The starting design is a nanobody directed at an ANR family transcriptional regulator from Pasteurellaceae.

Target sequence: MNKNINNFNRFKYYSEQAAKNERCGELQDAKEQWAIAELNAPGVKNREWCKYRAKFCERVLSKPF

Starting nanobody: QVQLVESGGGSVQAGGSLRLSCVASGDTFSIFRIGWFRQAPGKEREGVAALRIRGGITYYADSVKGRFTVSLDNAKNTVYLQMNSLKPEDTALYYCAAMLKLKSLFEEKGEYKYWGQGTQVTVSA

Here is the predicted structure of the unmutated complex.
Amino acid sequence: MNKNINNFNRFKYYSEQAAKNERCGELQDAKEQWAIAELNAPGVKNREWCKYRAKFCERVLSKPF
Amino acid sequence: QVQLVESGGGSVQAGGSLRLSCVASGDTFSIFRIGWFRQAPGKEREGVAALRIRGGITYYADSVKGRFTVSLDNAKNTVYLQMNSLKPEDTALYYCAAMLKLKSLFEEKGEYKYWGQGTQVTVSA
């Protein structure tokens, strides 16, 4: 068993990176990072939020008008 | 705040070409995408072409694909719309518009917030 050598919070890390990229206009990266955050989300509300933000990024990327 | 000024409109015969310019000023680093729109009298405004600033990704309405090209000159903060093989149905007032990067994750808007005053394009048969 890994003794949890890394107290790395994957949800926090990827959701924060996704938000940063979204604000910087890096929406492809943000979409991908929201998807990773979704997989690591600690509950239903956080999971649905990540899914929603990923869909938002995709909509902006794919629908220019 | 972003200001946009269009130029380059005019009258041409069908089959001709024009190049429109959209010069951006103010908070230009906040711009995510520049779009070109047009509105003919009595008709709804429609999207024509767009350019995502990061990466230079372009989009076109079906009615203009292969005839219009959008491009960016970062040094001049200018987006161009090259219009070739113009048709009378391309006659319209042309606007550029800016969609900004999000300020907050709670913003639901992916809309064009800033608009120019427009430049007229008239294509005669």

Residues are numbered sequentially along each chain, not by an antibody scheme. Nothing here was measured: both the structures and the effects on binding are computed predictions.

The nanobody's CDR3 lies against the target's helices, with Leu102 on target Phe56, Leu105 on target Ala19 and Phe106 on target Trp49. In CDR1, Phe32 rests against target Gly25, Leu27 and Val60, while Arg54 in CDR2 forms a salt bridge with target Glu26. The target's tail, Pro64 and Phe65, is held by binder Arg33, Phe37, Ala50, Tyr59 and Tyr112. Each trial is compared with the best design so far, called the reference, which begins as this nanobody.

Trial 1 combines Phe32Leu, Leu102Gly and Glu108Ile, and comes out behind in the prediction. It removes the ring beside target Leu27 and Val60, the side chain on target Phe56 and a group that hydrogen-bonds to target Tyr52. The variant cannot be placed with confidence, and any of these changes could be responsible.

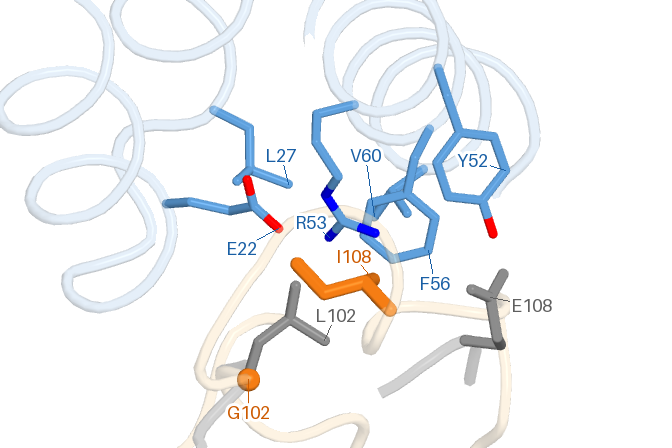
Glu108Ile and Leu102Gly overlaid on the earlier pose near target Tyr52, Arg53 and Phe56, with old side chains in gray, new ones in orange and target residues in blue. Dashes in these pictures mark polar contacts in a single prediction; the text goes by what most predictions agree on, which may be fewer bonds.

Trial 2 makes Phe32His alone, and predicted binding is weaker, with no dependable pose. Histidine keeps a ring but is smaller and more polar, which probably suits the nonpolar patch of target Gly25, Leu27 and Val60 less well.

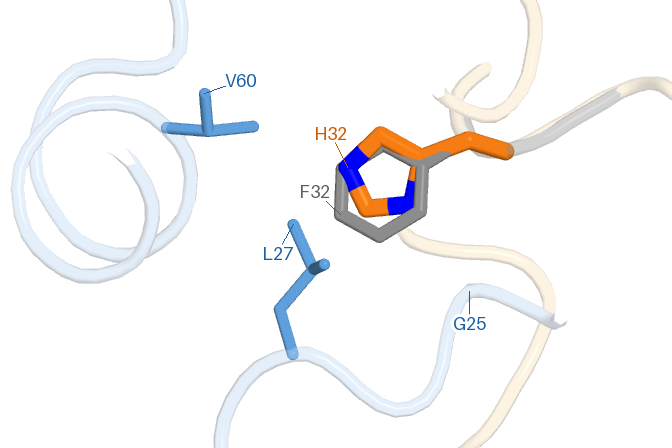
Phe32His overlaid on the earlier pose, beside target Gly25, Leu27 and Val60.

Trial 3, Leu102Pro in CDR3, is predicted to bind far better. Where leucine lay against only target Phe56, proline also reaches target Glu22 and Leu27, and binder Glu107 gains contact with Phe56. The compact ring may fit this spot more closely while restraining the loop's backbone. This variant becomes the reference.

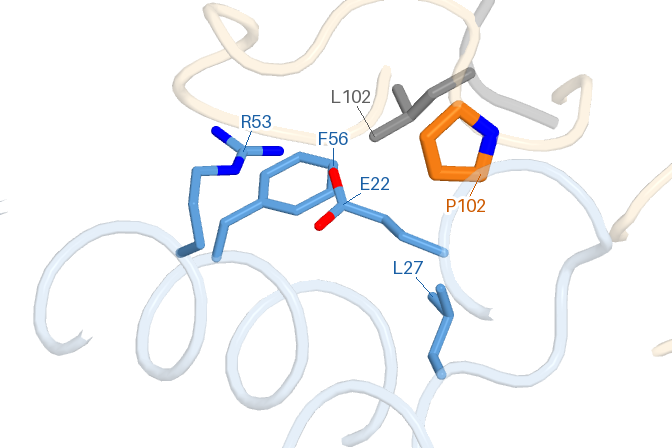
Leu102Pro among target Glu22, Leu27, Arg53 and Phe56.

Trial 4 brings together Pro102Lys, Ser104Glu and Tyr112Glu, and underperforms badly in silico. Charges replace the proline on target Leu27 and Phe56, a serine that grazed target Glu22 and Arg53, and the tyrosine against target Pro64. No reliable pose emerges. Putting charge on nonpolar surfaces is a plausible cost, though the replacements cannot be judged separately.

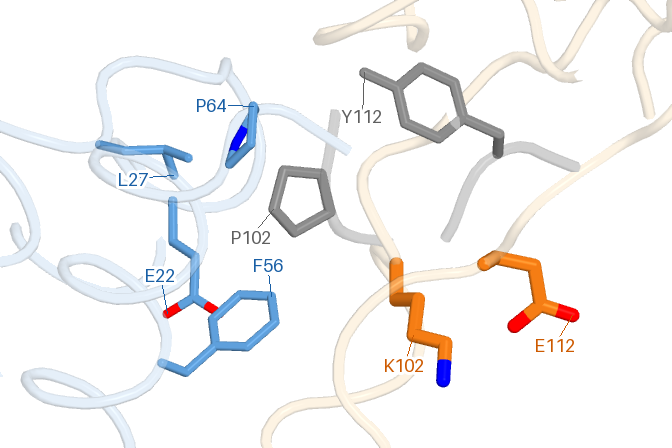
Pro102Lys and Tyr112Glu with target Glu22, Leu27, Phe56 and Pro64.

With Leu105Val, trial 5 comes out ahead in the prediction. This CDR3 residue keeps its contact with target Ala19 and its backbone hydrogen bond to target Arg53, but exchanges target Trp49 for Trp34 as a neighbor. The shorter, branched side chain seems to sit better between the helices. Val105 joins the reference.

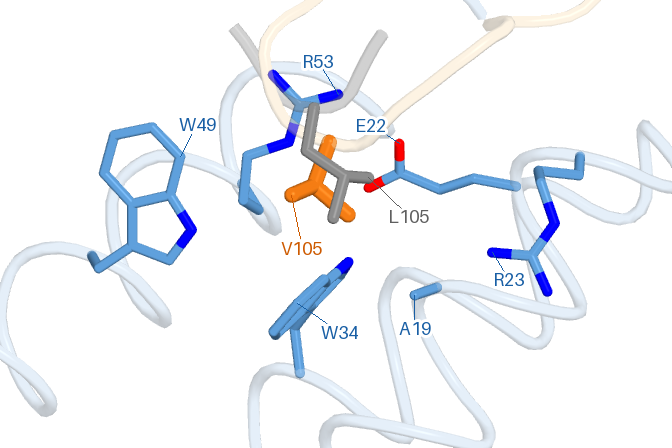
Leu105Val near target Ala19, Trp34, Trp49 and Arg53.

Trial 6 introduces Lys101Phe, which is expected to reduce affinity sharply. The CDR3 lysine lay along target Cys24 and Gly25, whereas the phenylalanine variant has no trustworthy placement. This turn in the target may suit a slender, flexible, charged side chain better than a rigid ring.

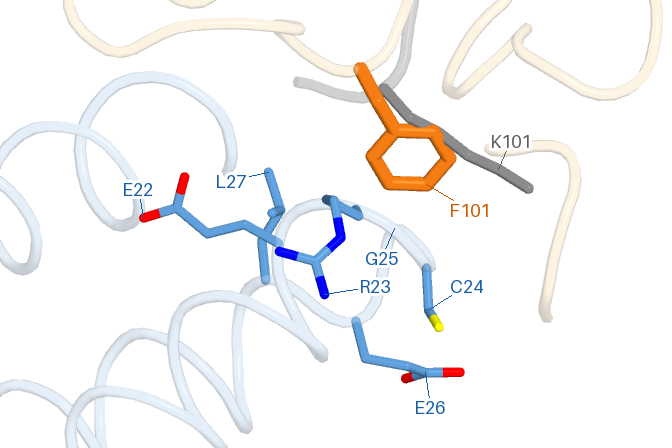
Lys101Phe overlaid on the earlier pose, by target Arg23, Cys24, Gly25 and Glu26.

Trial 7 pairs Glu108Pro with Gly110Leu in CDR3, and predicted binding is stronger. Position 108 gives up hydrogen bonds to target Tyr52 and Arg59, and the proline only brushes target Tyr52 and Phe56. Leu110, however, settles against target Phe56 and Val60, which glycine scarcely reached. Binder Tyr59 also hydrogen-bonds to the backbone of target Leu61, as it did at the start. Added nonpolar contact and a stiffer loop could both contribute, and both replacements are carried forward.

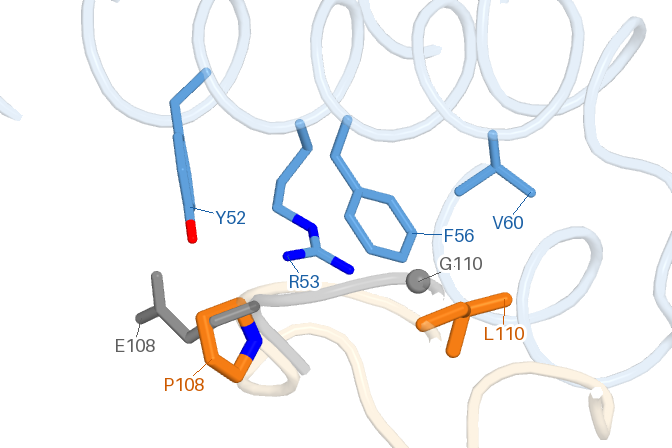
Glu108Pro and Gly110Leu with target Tyr52, Arg53, Phe56 and Val60.

In trial 8, Phe29Ser, Arg54Ser and Tyr59Ala together outperform the reference in silico. Position 29 in CDR1 has no lasting target contact before or after. In CDR2, Ser54 trades the salt bridge with target Glu26 for a hydrogen bond, and Ala59 stays against target Pro64 but loses the bond to the backbone of target Leu61. Binder Arg33 also loses a bond to the backbone of target Lys63. These contacts do not explain the gain. All three replacements enter the reference.

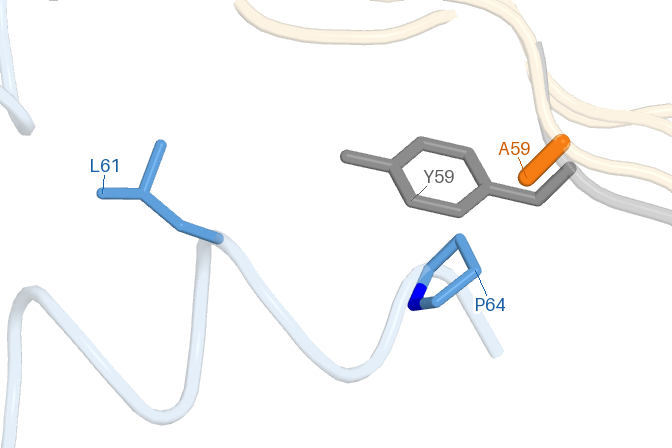
Tyr59Ala beside target Leu61 and Pro64.

Trial 9, Ser54Asn, comes out about level in the prediction. Asparagine hydrogen-bonds to target Glu26 as serine does, suggesting that either small polar side chain serves. The reference keeps Ser54.

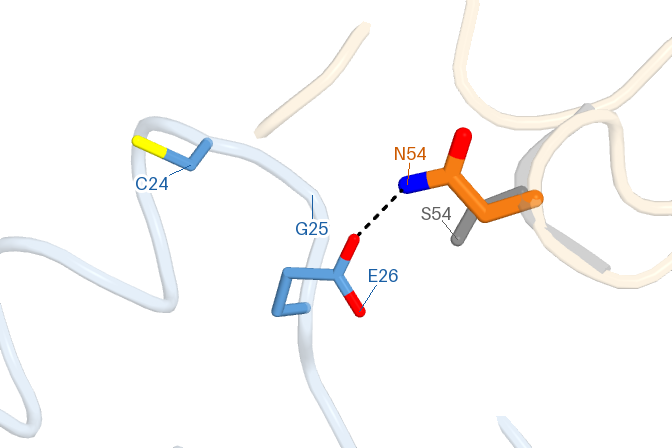
Ser54Asn next to target Cys24, Gly25 and Glu26.

Phe106Val, in trial 10, is predicted to bind much worse. Phenylalanine rested against target Trp49, but valine makes only glancing contact with that residue and target Arg53. Neighboring binder Val105 also loses target Trp34, so the ring may help seat this whole stretch of CDR3.

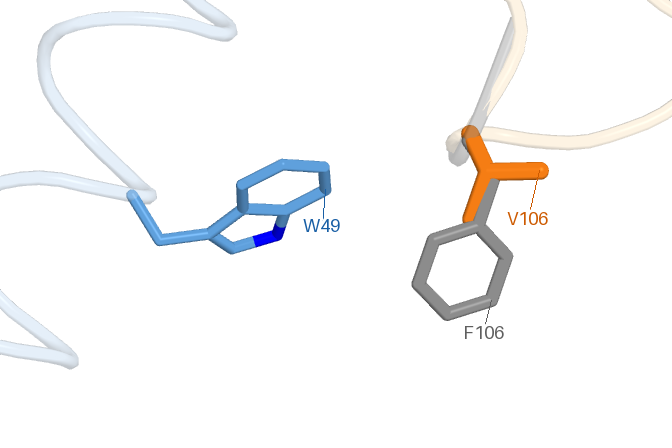
Phe106Val facing target Trp49.

Trial 11 puts Phe106Glu at the same site and falls far behind in the prediction, with the binding pose left uncertain. Although target Arg53 is nearby as a possible charge partner, a carboxylate is probably a poor substitute for a ring against target Trp49.

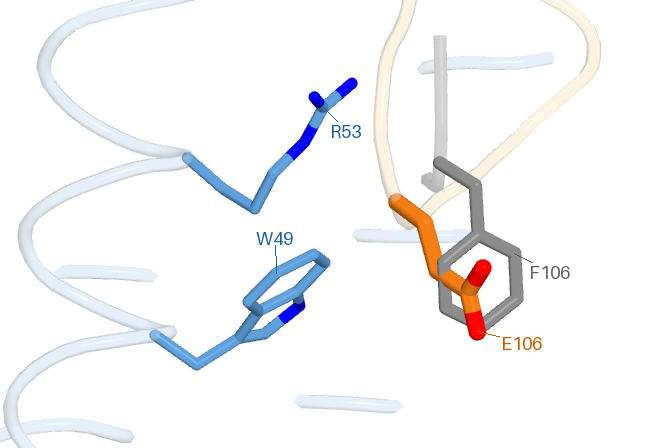
Phe106Glu overlaid on the earlier pose, near target Trp49 and Arg53.

Trial 12 combines Val105Ala, Glu107Phe and Tyr112Asn, and predicted binding is much weaker. It shrinks the side chains that met target Ala19, Trp34 and Pro64, and puts a bulky ring on a residue whose backbone bonded to target Arg53. The complex is not confidently modelled, so the cost of each is unknown.

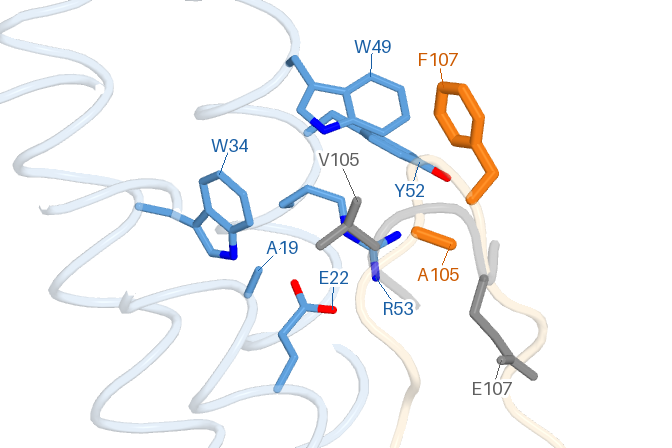
Val105Ala and Glu107Phe overlaid on the earlier pose, with target Ala19, Trp34, Trp49, Tyr52 and Arg53.

Trial 13 makes Ala59Pro, and a large drop in affinity is expected. Alanine sat against target Pro64, and with proline no convincing pose is found. Since both tyrosine and alanine are accommodated here, size is an unlikely cause. Proline lacks a backbone NH and may distort the strand at the end of CDR2.

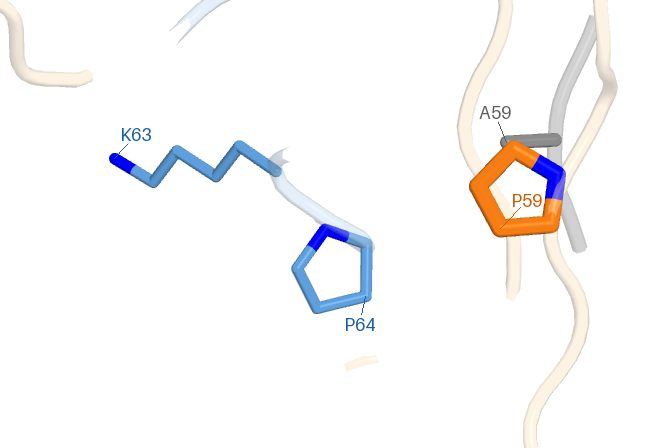
Ala59Pro beside target Lys63 and Pro64.

Trial 14, with Arg33Gln, Ala50Leu and Ala59Thr, heavily underperforms in silico. All three positions held the end of the target: Arg33 bonded to the backbone of target Val60 and shared target Pro64 with Ala59, while Ala50 met target Phe65. The new arrangement is unresolved, but a shorter reach at 33 or crowding at 50 or 59 could dislodge the tail.

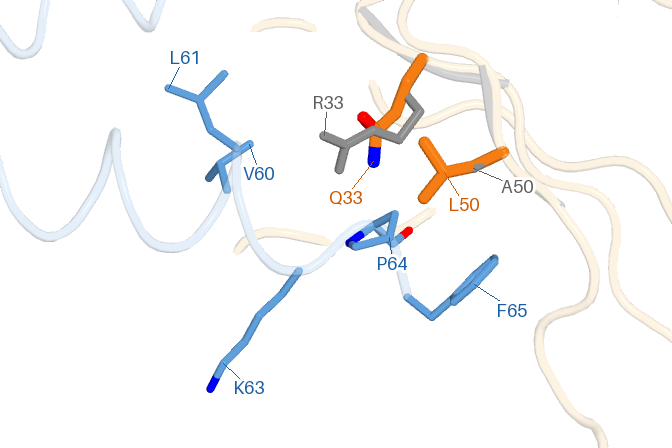
Arg33Gln and Ala50Leu overlaid on the earlier pose, around target Val60, Lys63, Pro64 and Phe65.

Trial 15 joins Ser104Ala, Phe106Trp and Tyr112Trp, and is predicted to bind far worse. Position 104 remains peripheral. Trp106 keeps target Trp49 and adds target Tyr52, Trp112 shifts its contact and hydrogen bond from target Pro64 to Phe65, and binder Arg33 gains a bond to the Pro64 backbone. Binder Val105, though, loses both target Ala19 and Trp34. The larger rings may displace CDR3, so that new contacts come at the expense of more useful ones.

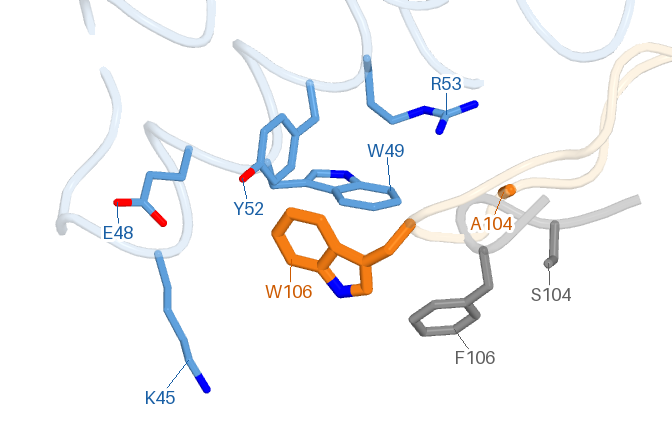
Phe106Trp and Ser104Ala near target Trp49, Tyr52 and Arg53, with the earlier binder overlaid on the new pose.

In trial 16, Lys101Ile with Pro108Asn comes out behind in the prediction. Isoleucine covers target Arg23, Cys24 and Gly25 as lysine did. Asparagine keeps the backbone hydrogen bond to target Arg59 that proline shows in the current reference, and binder Val105 gains target Trp49. The contacts leave the decline unexplained, though the lysine's charge or the proline's rigidity may matter.

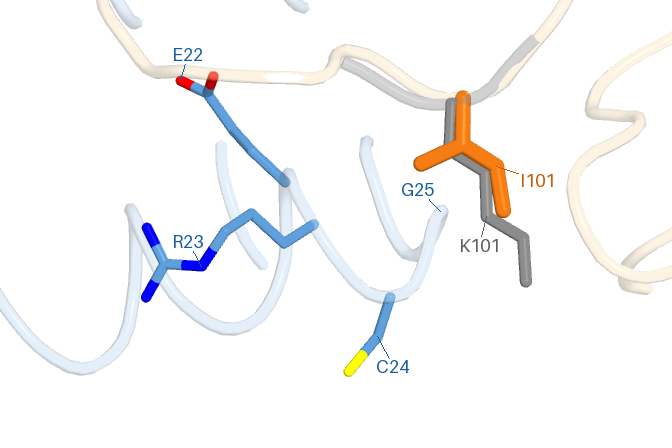
Lys101Ile along target Glu22, Arg23, Cys24 and Gly25.

Trial 17 reverses a charge with Glu107Lys, and predicted binding is far weaker. The backbone hydrogen bond to target Arg53 disappears, and lysine finds no stable partner. Binder Pro108 gains target Phe56, but Pro102 loses it and Val105 loses target Trp34. A positive charge may be unwelcome near the target's arginine-bearing helix, or may change the shape of the loop.

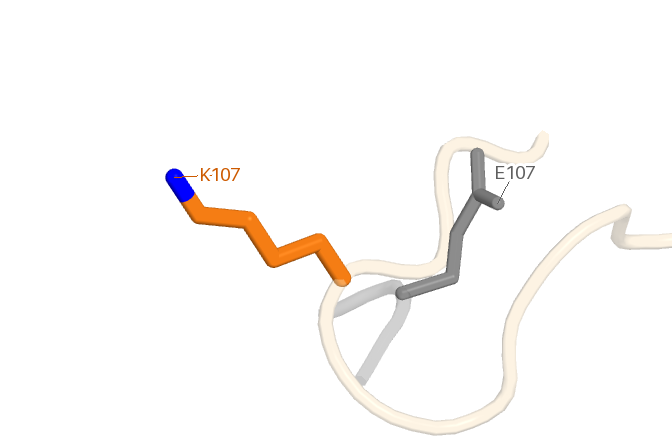
Glu107Lys, with no target residue close enough to be drawn.

The best design overall is the reference established in trial 8, carrying Phe29Ser, Arg54Ser, Tyr59Ala, Leu102Pro, Leu105Val, Glu108Pro and Gly110Leu. It is predicted to bind far better than the starting nanobody, and its interface is modelled with confidence.

Final sequence: QVQLVESGGGSVQAGGSLRLSCVASGDTSSIFRIGWFRQAPGKEREGVAALRISGGITAYADSVKGRFTVSLDNAKNTVYLQMNSLKPEDTALYYCAAMLKPKSVFEPKLEYKYWGQGTQVTVSA

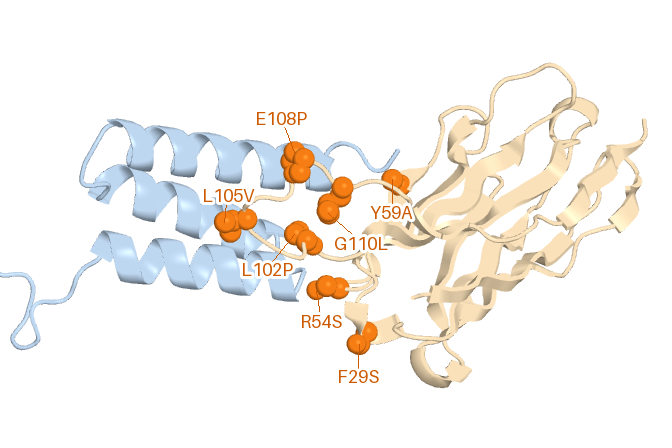
The whole final complex, with the target in pale blue, the binder in pale orange and the side chains that differ from the start as orange spheres.

Against this target, the predictions favor a CDR3 that fits closely over the nonpolar surface of the helices. They favor proline at binder position 102 against target Leu27 and Phe56, valine at 105 against target Ala19 and Trp34, and phenylalanine at 106 against target Trp49. Pro108 and Leu110 are favored as a pair, with the leucine covering target Phe56 and Val60. Binder Lys101 along the target's turn and Glu107, whose backbone bonds to target Arg53, are best retained.

Outside CDR3, the predictions favor binder Phe32 on target Leu27 and Val60, and a small polar residue at 54, serine or asparagine, for target Glu26. The target's tail stays enclosed by binder Arg33, Phe37, Ala50, Ala59 and Tyr112, although the evidence for individual residues there is mostly indirect. The predictions argue against histidine at binder position 32, proline at 59, phenylalanine at 101, a small or acidic residue at 106 and lysine at 107. They also caution against enlarging the rings at 106 and 112 together, since added contacts may not make up for pulling Val105 away from the target's helices.